Researcher: The target is an intradiol ring-cleavage dioxygenase domain-containing protein from leotiomyceta: MSRPTTPISTRADRDTPTRFLSRDSTVNRGVADGDPFLTEVGQISDELRHEMILLSDTLGVSMLVDAINHPRQAPASEGTVLGPFHTHDAHEKSLGSALHSDPDATPLLVLCSVADTEGRPIAGVKVDVWEGDSKGFYDVQNPARDGPDGRGVLHSDVDGRFFFQAIVPVPYPIPMDGPVGKMLQRLGRHPNRPGHVHFMLDKPGFDLLVTALYPRGDPYETSDPVFGVKESLIVDLLQVTDPAMASKYGVEVGTPLLTYDFVLFTDQQARDLRRQKAVEAMEKQKRKVVFHNGLPVPAEE

The starting design is a 70-residue minibinder: GRKFSDKETDFLFDYTTVRFEEFFGVKISEKEKKKLKKIAKKFGREHGMTREQLLAFIALILAASQLFNQ

This is the structural model for those sequences.
Amino acid sequence: MSRPTTPISTRADRDTPTRFLSRDSTVNRGVADGDPFLTEVGQISDELRHEMILLSDTLGVSMLVDAINHPRQAPASEGTVLGPFHTHDAHEKSLGSALHSDPDATPLLVLCSVADTEGRPIAGVKVDVWEGDSKGFYDVQNPARDGPDGRGVLHSDVDGRFFFQAIVPVPYPIPMDGPVGKMLQRLGRHPNRPGHVHFMLDKPGFDLLVTALYPRGDPYETSDPVFGVKESLIVDLLQVTDPAMASKYGVEVGTPLLTYDFVLFTDQQARDLRRQKAVEAMEKQKRKVVFHNGLPVPAEE
Amino acid sequence: GRKFSDKETDFLFDYTTVRFEEFFGVKISEKEKKKLKKIAKKFGREHGMTREQLLAFIALILAASQLFNQ
């Protein structure tokens, strides 16, 4: 909450919302000097932490943008925030691989499927998975790391299945050492995310799904500071009880078990729902809409 | 990426604002919308980007206006 502000009246003031996006090291509530500051600051200067992503996440903007760009309805699986820790350096892994080397972690067997809205399995879905370690740190936050850890890229098999060994995720605070941390403190909001595992499912012809799964019972399940938890994404952890299953997947009986059946929209289904949502929104403004180059525009008066 | 005309950005701004107001349960004044729309139009004219990037920029400046107003 700021003291009196002047309206943006100069070129620099008019070009950017400086207090929101201008969190550079020199100015706490500064003035953006404009041209292409927003694109450069949050992505180029801090590869390990994306303060702009944290800001978007904690303001709920990331969830709004996902709802606009990737709208979903049953039976399609719901999306959630990408977060700041996804990377492009994850290694290709065979099904069944262990993605973590953390010796202090509780092992987790993850068994999933991917199907279309008619229940047909989808083979060859690229699945990018990432999670933090038993202390809640991602590999990119560990200066001693030797390559990717806690992440991997898998592909669904001919039956639409994919599986791997992970760890039971733990809650962790979002990074608090920058302006977002100060904002949360001033708002009286806690920074702790419930434990989760991230998934990105990509197959040509299908709408990209960026999502996460949240084991039930986490202390922060209902108070996520990035608003990423949805009921359909909360899962009950089971246990591997069948010795044959344990042997098949190379885990011990009693190993925590996470299962989930993902459902993807086709690109056409996603496009149709986006158009439907755009029409509905503009009808509330009593405006008719047509589409030009994929964008909703007003019908000519 | 590409650049956006003022007409394209104008409509995308209005659309994003309706979705923003519904999502967050707020009402943004017409005076504030006018100011922010000028910013969005300039940004869309001057920078190559995707529609999704322009939409995200609009959502962020709307959120910023709510943080520092009232």

How does it sit?

Modeller: All structures and binding outcomes here are computed, not measured. The binder's first helix lays Phe11, Tyr15 and Val18 against a patch including target Ala281, Met282 and Pro296, while its Phe20, Phe23 and Phe24 gather around target Leu64. Its third helix meets target Leu59, Val61 and Ile68. Each design builds on the best so far, the parent.

Researcher: Is tryptophan in place of Phe11, with leucine in place of Phe23, an improvement?

Modeller: No, a large predicted regression. The bulkier tryptophan keeps target Met282 but loses Arg287 and Val297, while leucine still meets target Met63 and Leu64. The binder shifts, and neither substitution can be blamed alone.

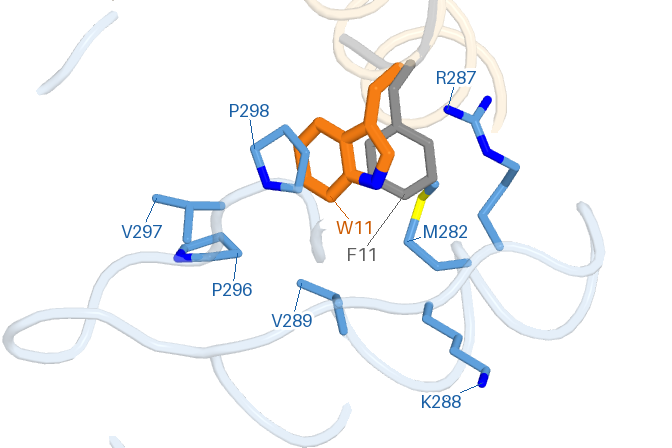
Tryptophan (orange) in place of Phe11 (gray), with target residues including Met282, Arg287 and Val297 in blue. Dashes in these pictures mark polar contacts in a single prediction; a bond that most other predictions lack is treated as absent in the text.

Researcher: Is asparagine in place of Phe24 harmful or helpful?

Modeller: Harmful, the predictions say. The ring rests on target Gly60 and Leu64, whereas asparagine finds no lasting partner. A small polar side chain probably covers this nonpolar surface poorly.

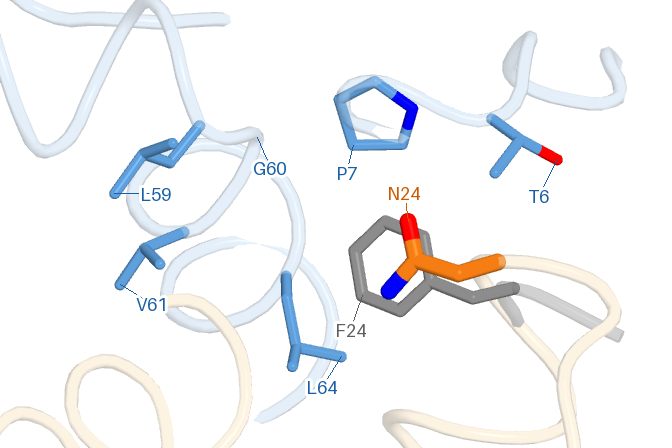
Asparagine in place of Phe24, with target Gly60, Val61 and Leu64.

Researcher: With leucines in place of Arg2 and Arg19, is binding more or less avid?

Modeller: Less avid, as modelled. Position 2 has no stable target contact either way, and Leu19 meets target Ile68 and Ala281 as arginine does. These contacts leave the decline unexplained.

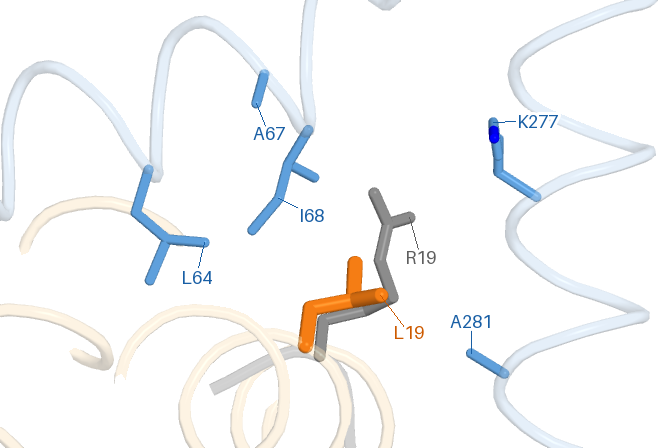
Leucine in place of Arg19, with target Ile68 and Ala281.

Researcher: Does valine in place of Leu55 make the binder stick better?

Modeller: Yes, predicted binding improves, and this becomes the parent. Valine, on the third helix, keeps target Ile68 and adds Asn69. The shorter side chain may let the helices settle differently: binder Thr16 now reaches target Ile68 and binder Phe24 reaches target Pro17, though some other contacts lapse.

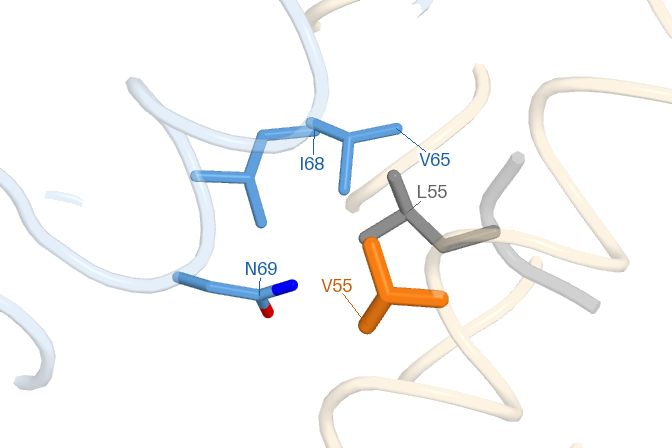
Valine in place of Leu55, with target Val65, Ile68 and Asn69.

Researcher: Does aspartate in place of Tyr15 represent an improvement?

Modeller: No, a computed regression. Tyrosine spans target Ile68, Lys277, Ala278, Ala281 and Met282; aspartate retains only Ala278. A short, charged side chain seems ill suited to this largely hydrophobic patch.

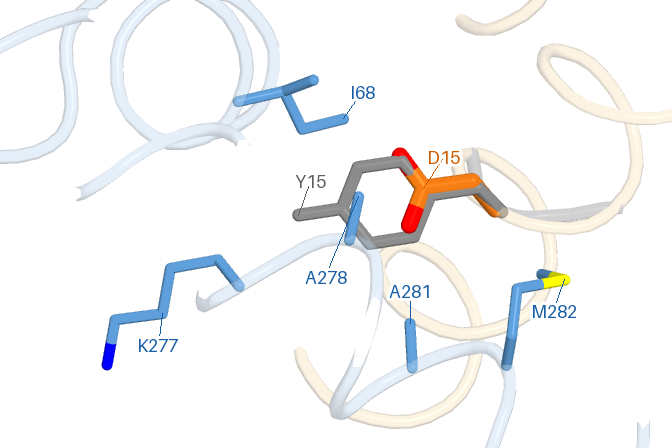
Aspartate in place of Tyr15, with target Ile68, Ala278 and Met282.

Researcher: Is methionine in place of Ala59, with leucine in place of Asn69, harmful or helpful?

Modeller: Very harmful, by prediction. Alanine only grazes target Val61 and Val65; methionine presses against both and Leu64, while binder Phe24 loses target Gly60. Binder position 69 engages nothing steadily either way. Bulk at 59 may displace the binder, though its effect is not isolated.

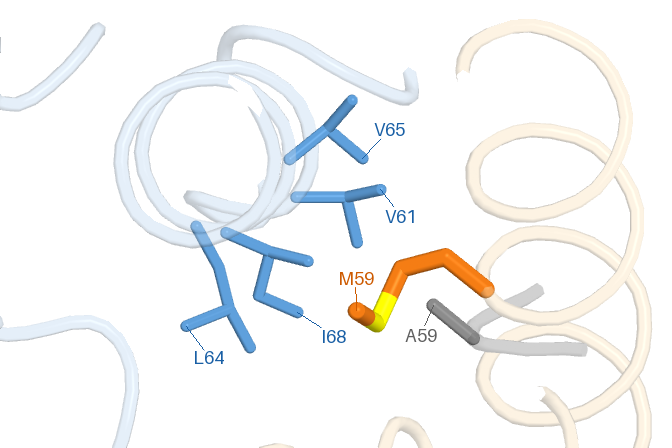
Methionine in place of Ala59, with target Val61, Leu64 and Val65.

Researcher: With tyrosine in place of Phe11 and methionine in place of Ala64, does it bind more or less avidly?

Modeller: Neither; predicted binding looks unchanged, so the parent stays. Tyrosine keeps target Val297 and Pro298 but loses Met282 and Pro296. Methionine trades alanine's faint touch on target Leu38 for contact with target Leu55. The effects may offset each other.

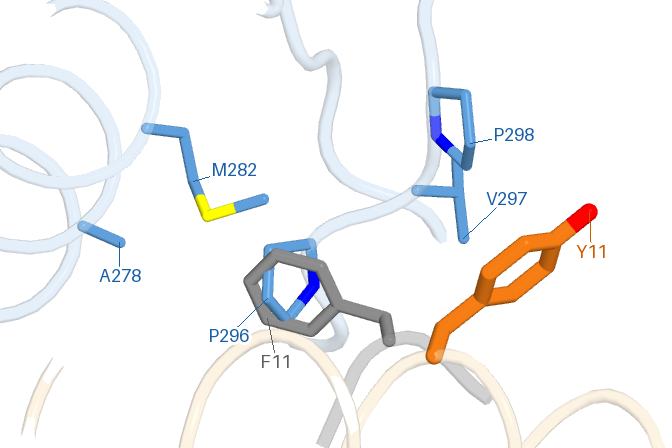
Tyrosine in place of Phe11, with target Met282, Val297 and Pro298.

Researcher: Does phenylalanine in place of Tyr15 make it stick better?

Modeller: No, modelled binding is much worse. The ring keeps target Ile68, Ala278 and Ala281 but loses Lys277 and Met282, and binder Phe24 loses several partners. Tyrosine's hydroxyl may help set the pose, but the contacts do not establish why phenylalanine costs more than aspartate.

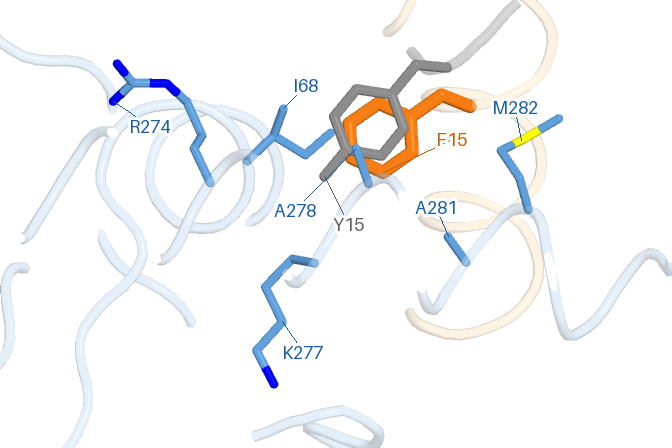
Phenylalanine in place of Tyr15, with target Ile68, Lys277 and Met282.

Researcher: Is valine in place of Phe24 an improvement?

Modeller: No, a large regression in predicted binding. In this parent, Phe24 touches target Pro17, Leu21, Gly60 and Val61 and makes a backbone hydrogen bond with target Thr18. Valine, like asparagine, holds no steady contact, suggesting that hydrophobicity without reach is insufficient.

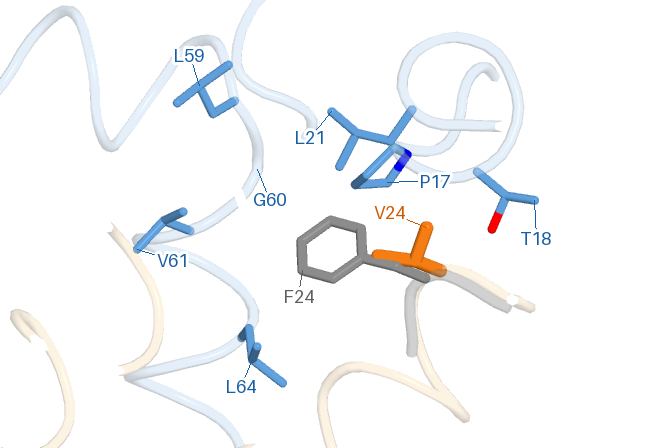
Valine in place of Phe24, with target Pro17, Leu21, Gly60 and Val61.

Researcher: Is serine in place of Ala63 helpful or harmful?

Modeller: Harmful, as computed. Alanine brushes target Leu59 and Val61. Serine instead meets target Ile8, and binder Phe24 slips off target Pro17 and Leu21. A hydroxyl may be unwelcome in these nonpolar surroundings.

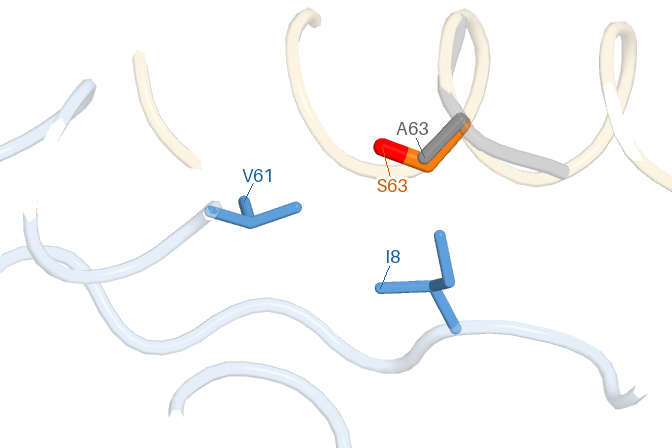
Serine in place of Ala63, with target Ile8 and Val61.

Researcher: With methionine in place of Thr16 and isoleucine in place of Phe20, is binding more or less avid?

Modeller: Far less avid, the predictions suggest. The two positions still meet target Ile68 and Leu64 respectively, but the binder moves and its Asp10 loses a salt bridge to target Arg287. Altered shape may matter, though the substitutions cannot be separated.

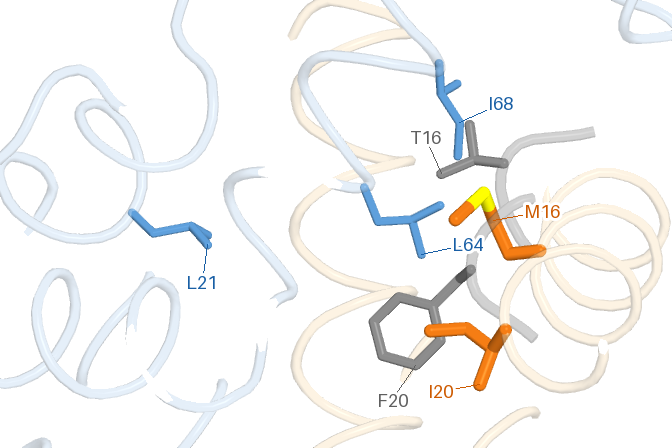
Methionine in place of Thr16 and isoleucine in place of Phe20, with target Leu21, Leu64 and Ile68.

Researcher: Does alanine in place of Phe11, with histidine in place of Ala56, make it stick better?

Modeller: Yes, binding is predicted to improve, and both carry forward. Histidine keeps alanine's contact with target Val65 and adds a hydrogen bond to target Ser56. Ala11 retains only target Val297, but binder Glu8 gains a hydrogen bond to target Asn293, and binder Leu12 meets target Leu295. The gain could come from histidine, from resettling the first helix, or both.

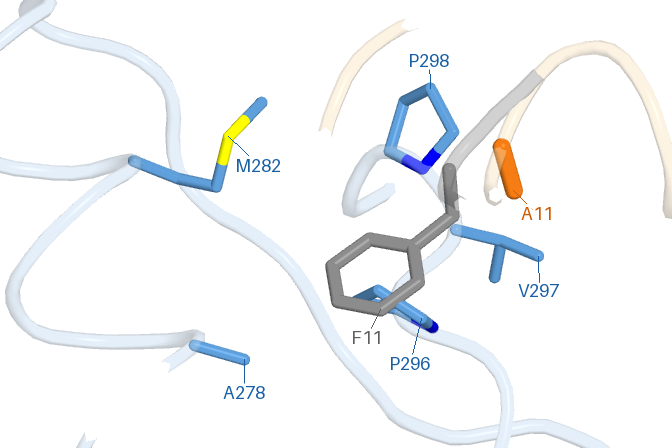
Alanine in place of Phe11, with target Met282, Pro296 and Val297.

Researcher: Is tyrosine in place of Phe68, with isoleucine in place of Gln70, an improvement?

Modeller: No; computed binding is neither better nor worse, and the parent stays. Phenylalanine touches target Gly34, whereas tyrosine lies against target Asp35 and Pro36, hydrogen bonding to Asp35 and the Phe37 backbone. Position 70 remains unengaged. The new bonds may only repay the cost of displacing water.

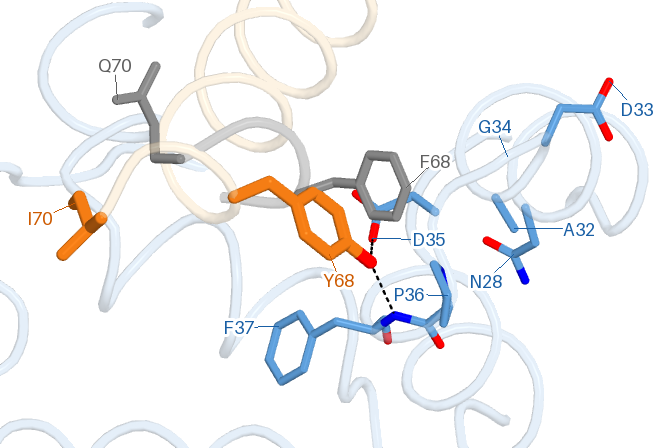
Tyrosine in place of Phe68 and isoleucine in place of Gln70, with target Gly34 through Phe37.

Researcher: Is isoleucine in place of Val55, with leucine in place of Ala64, harmful or helpful?

Modeller: Neither, by prediction, so they are not kept. Isoleucine meets target Ile68 as valine does. Leucine keeps target Leu38 and adds target Leu55 and Leu59, but hydrogen bonds to target Asn293 and Asn69 disappear elsewhere, perhaps cancelling the extra packing.

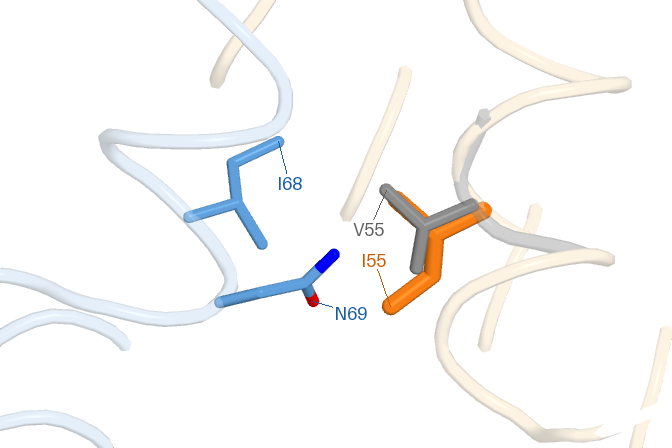
Isoleucine in place of Val55, with target Ile68 and Asn69.

Researcher: With leucine in place of Arg19 and phenylalanine in place of Leu54, does it bind more or less avidly?

Modeller: Less avidly, as modelled. Position 19 keeps target Ile68 and position 54 has no lasting target partner either way, so the contacts offer no explanation. Both designs containing Leu19 decline, hinting that arginine is preferred, but each carries another substitution.

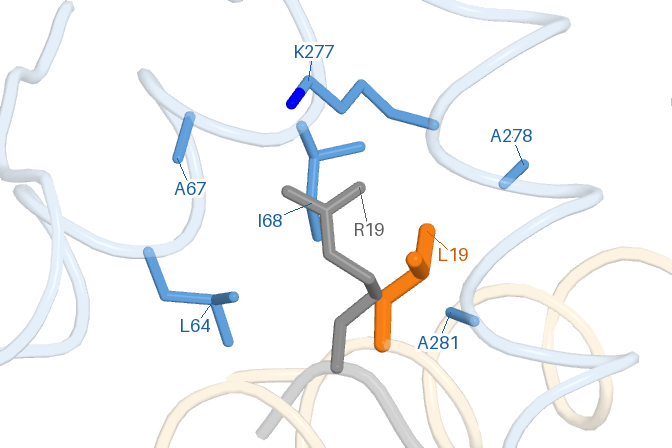
Leucine in place of Arg19, with target Ala67, Ile68 and Lys277.

Researcher: Does tyrosine in place of Phe23 make it stick better?

Modeller: No, predicted binding stays roughly where it is, and so the parent remains. Tyrosine keeps target Leu64 and loses Met63, suggesting that either ring is tolerated.

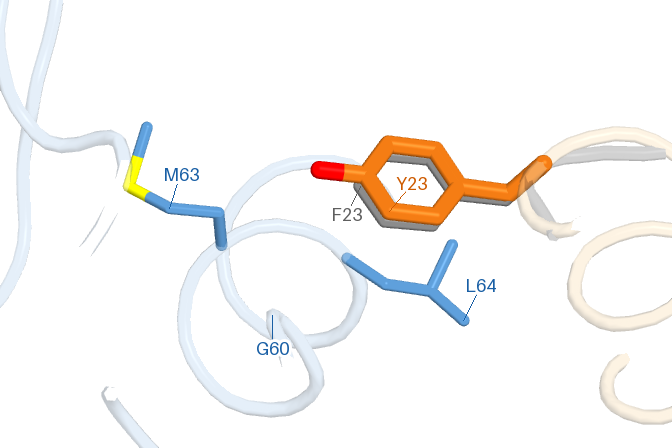
Tyrosine in place of Phe23, with target Gly60, Met63 and Leu64.

Researcher: Which design ranks best overall?

Modeller: The one with valine in place of Leu55, alanine in place of Phe11 and histidine in place of Ala56, predicted to bind far better than the start: GRKFSDKETDALFDYTTVRFEEFFGVKISEKEKKKLKKIAKKFGREHGMTREQLVHFIALILAASQLFNQ

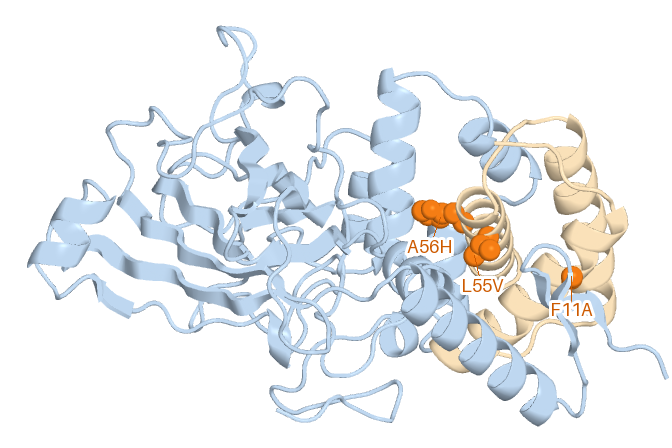
The whole complex, with the target pale blue, the binder pale orange, and binder Ala11, Val55 and His56 as orange spheres.

Researcher: What does this target want from a binder?

Modeller: On the binder's first helix, the predictions favor tyrosine at 15, against target Ala278, Ala281 and Met282, and phenylalanine at 24, over target Gly60 and Val61. Paired substitutions give weaker support for keeping Arg19, Phe20 and an aromatic ring at 23.

On the third helix, they favor compact, branched valine at 55 beside target Ile68, and alanine at 63 and probably 59. Histidine at 56, bonding to target Ser56, is favored together with alanine at 11.

They argue against short side chains at 24, aspartate or even phenylalanine at 15, and serine at 63. Designs with extra contacts from binder positions 64 or 68 show no predicted gain, so a new contact is best judged alongside what happens to the rest of the interface.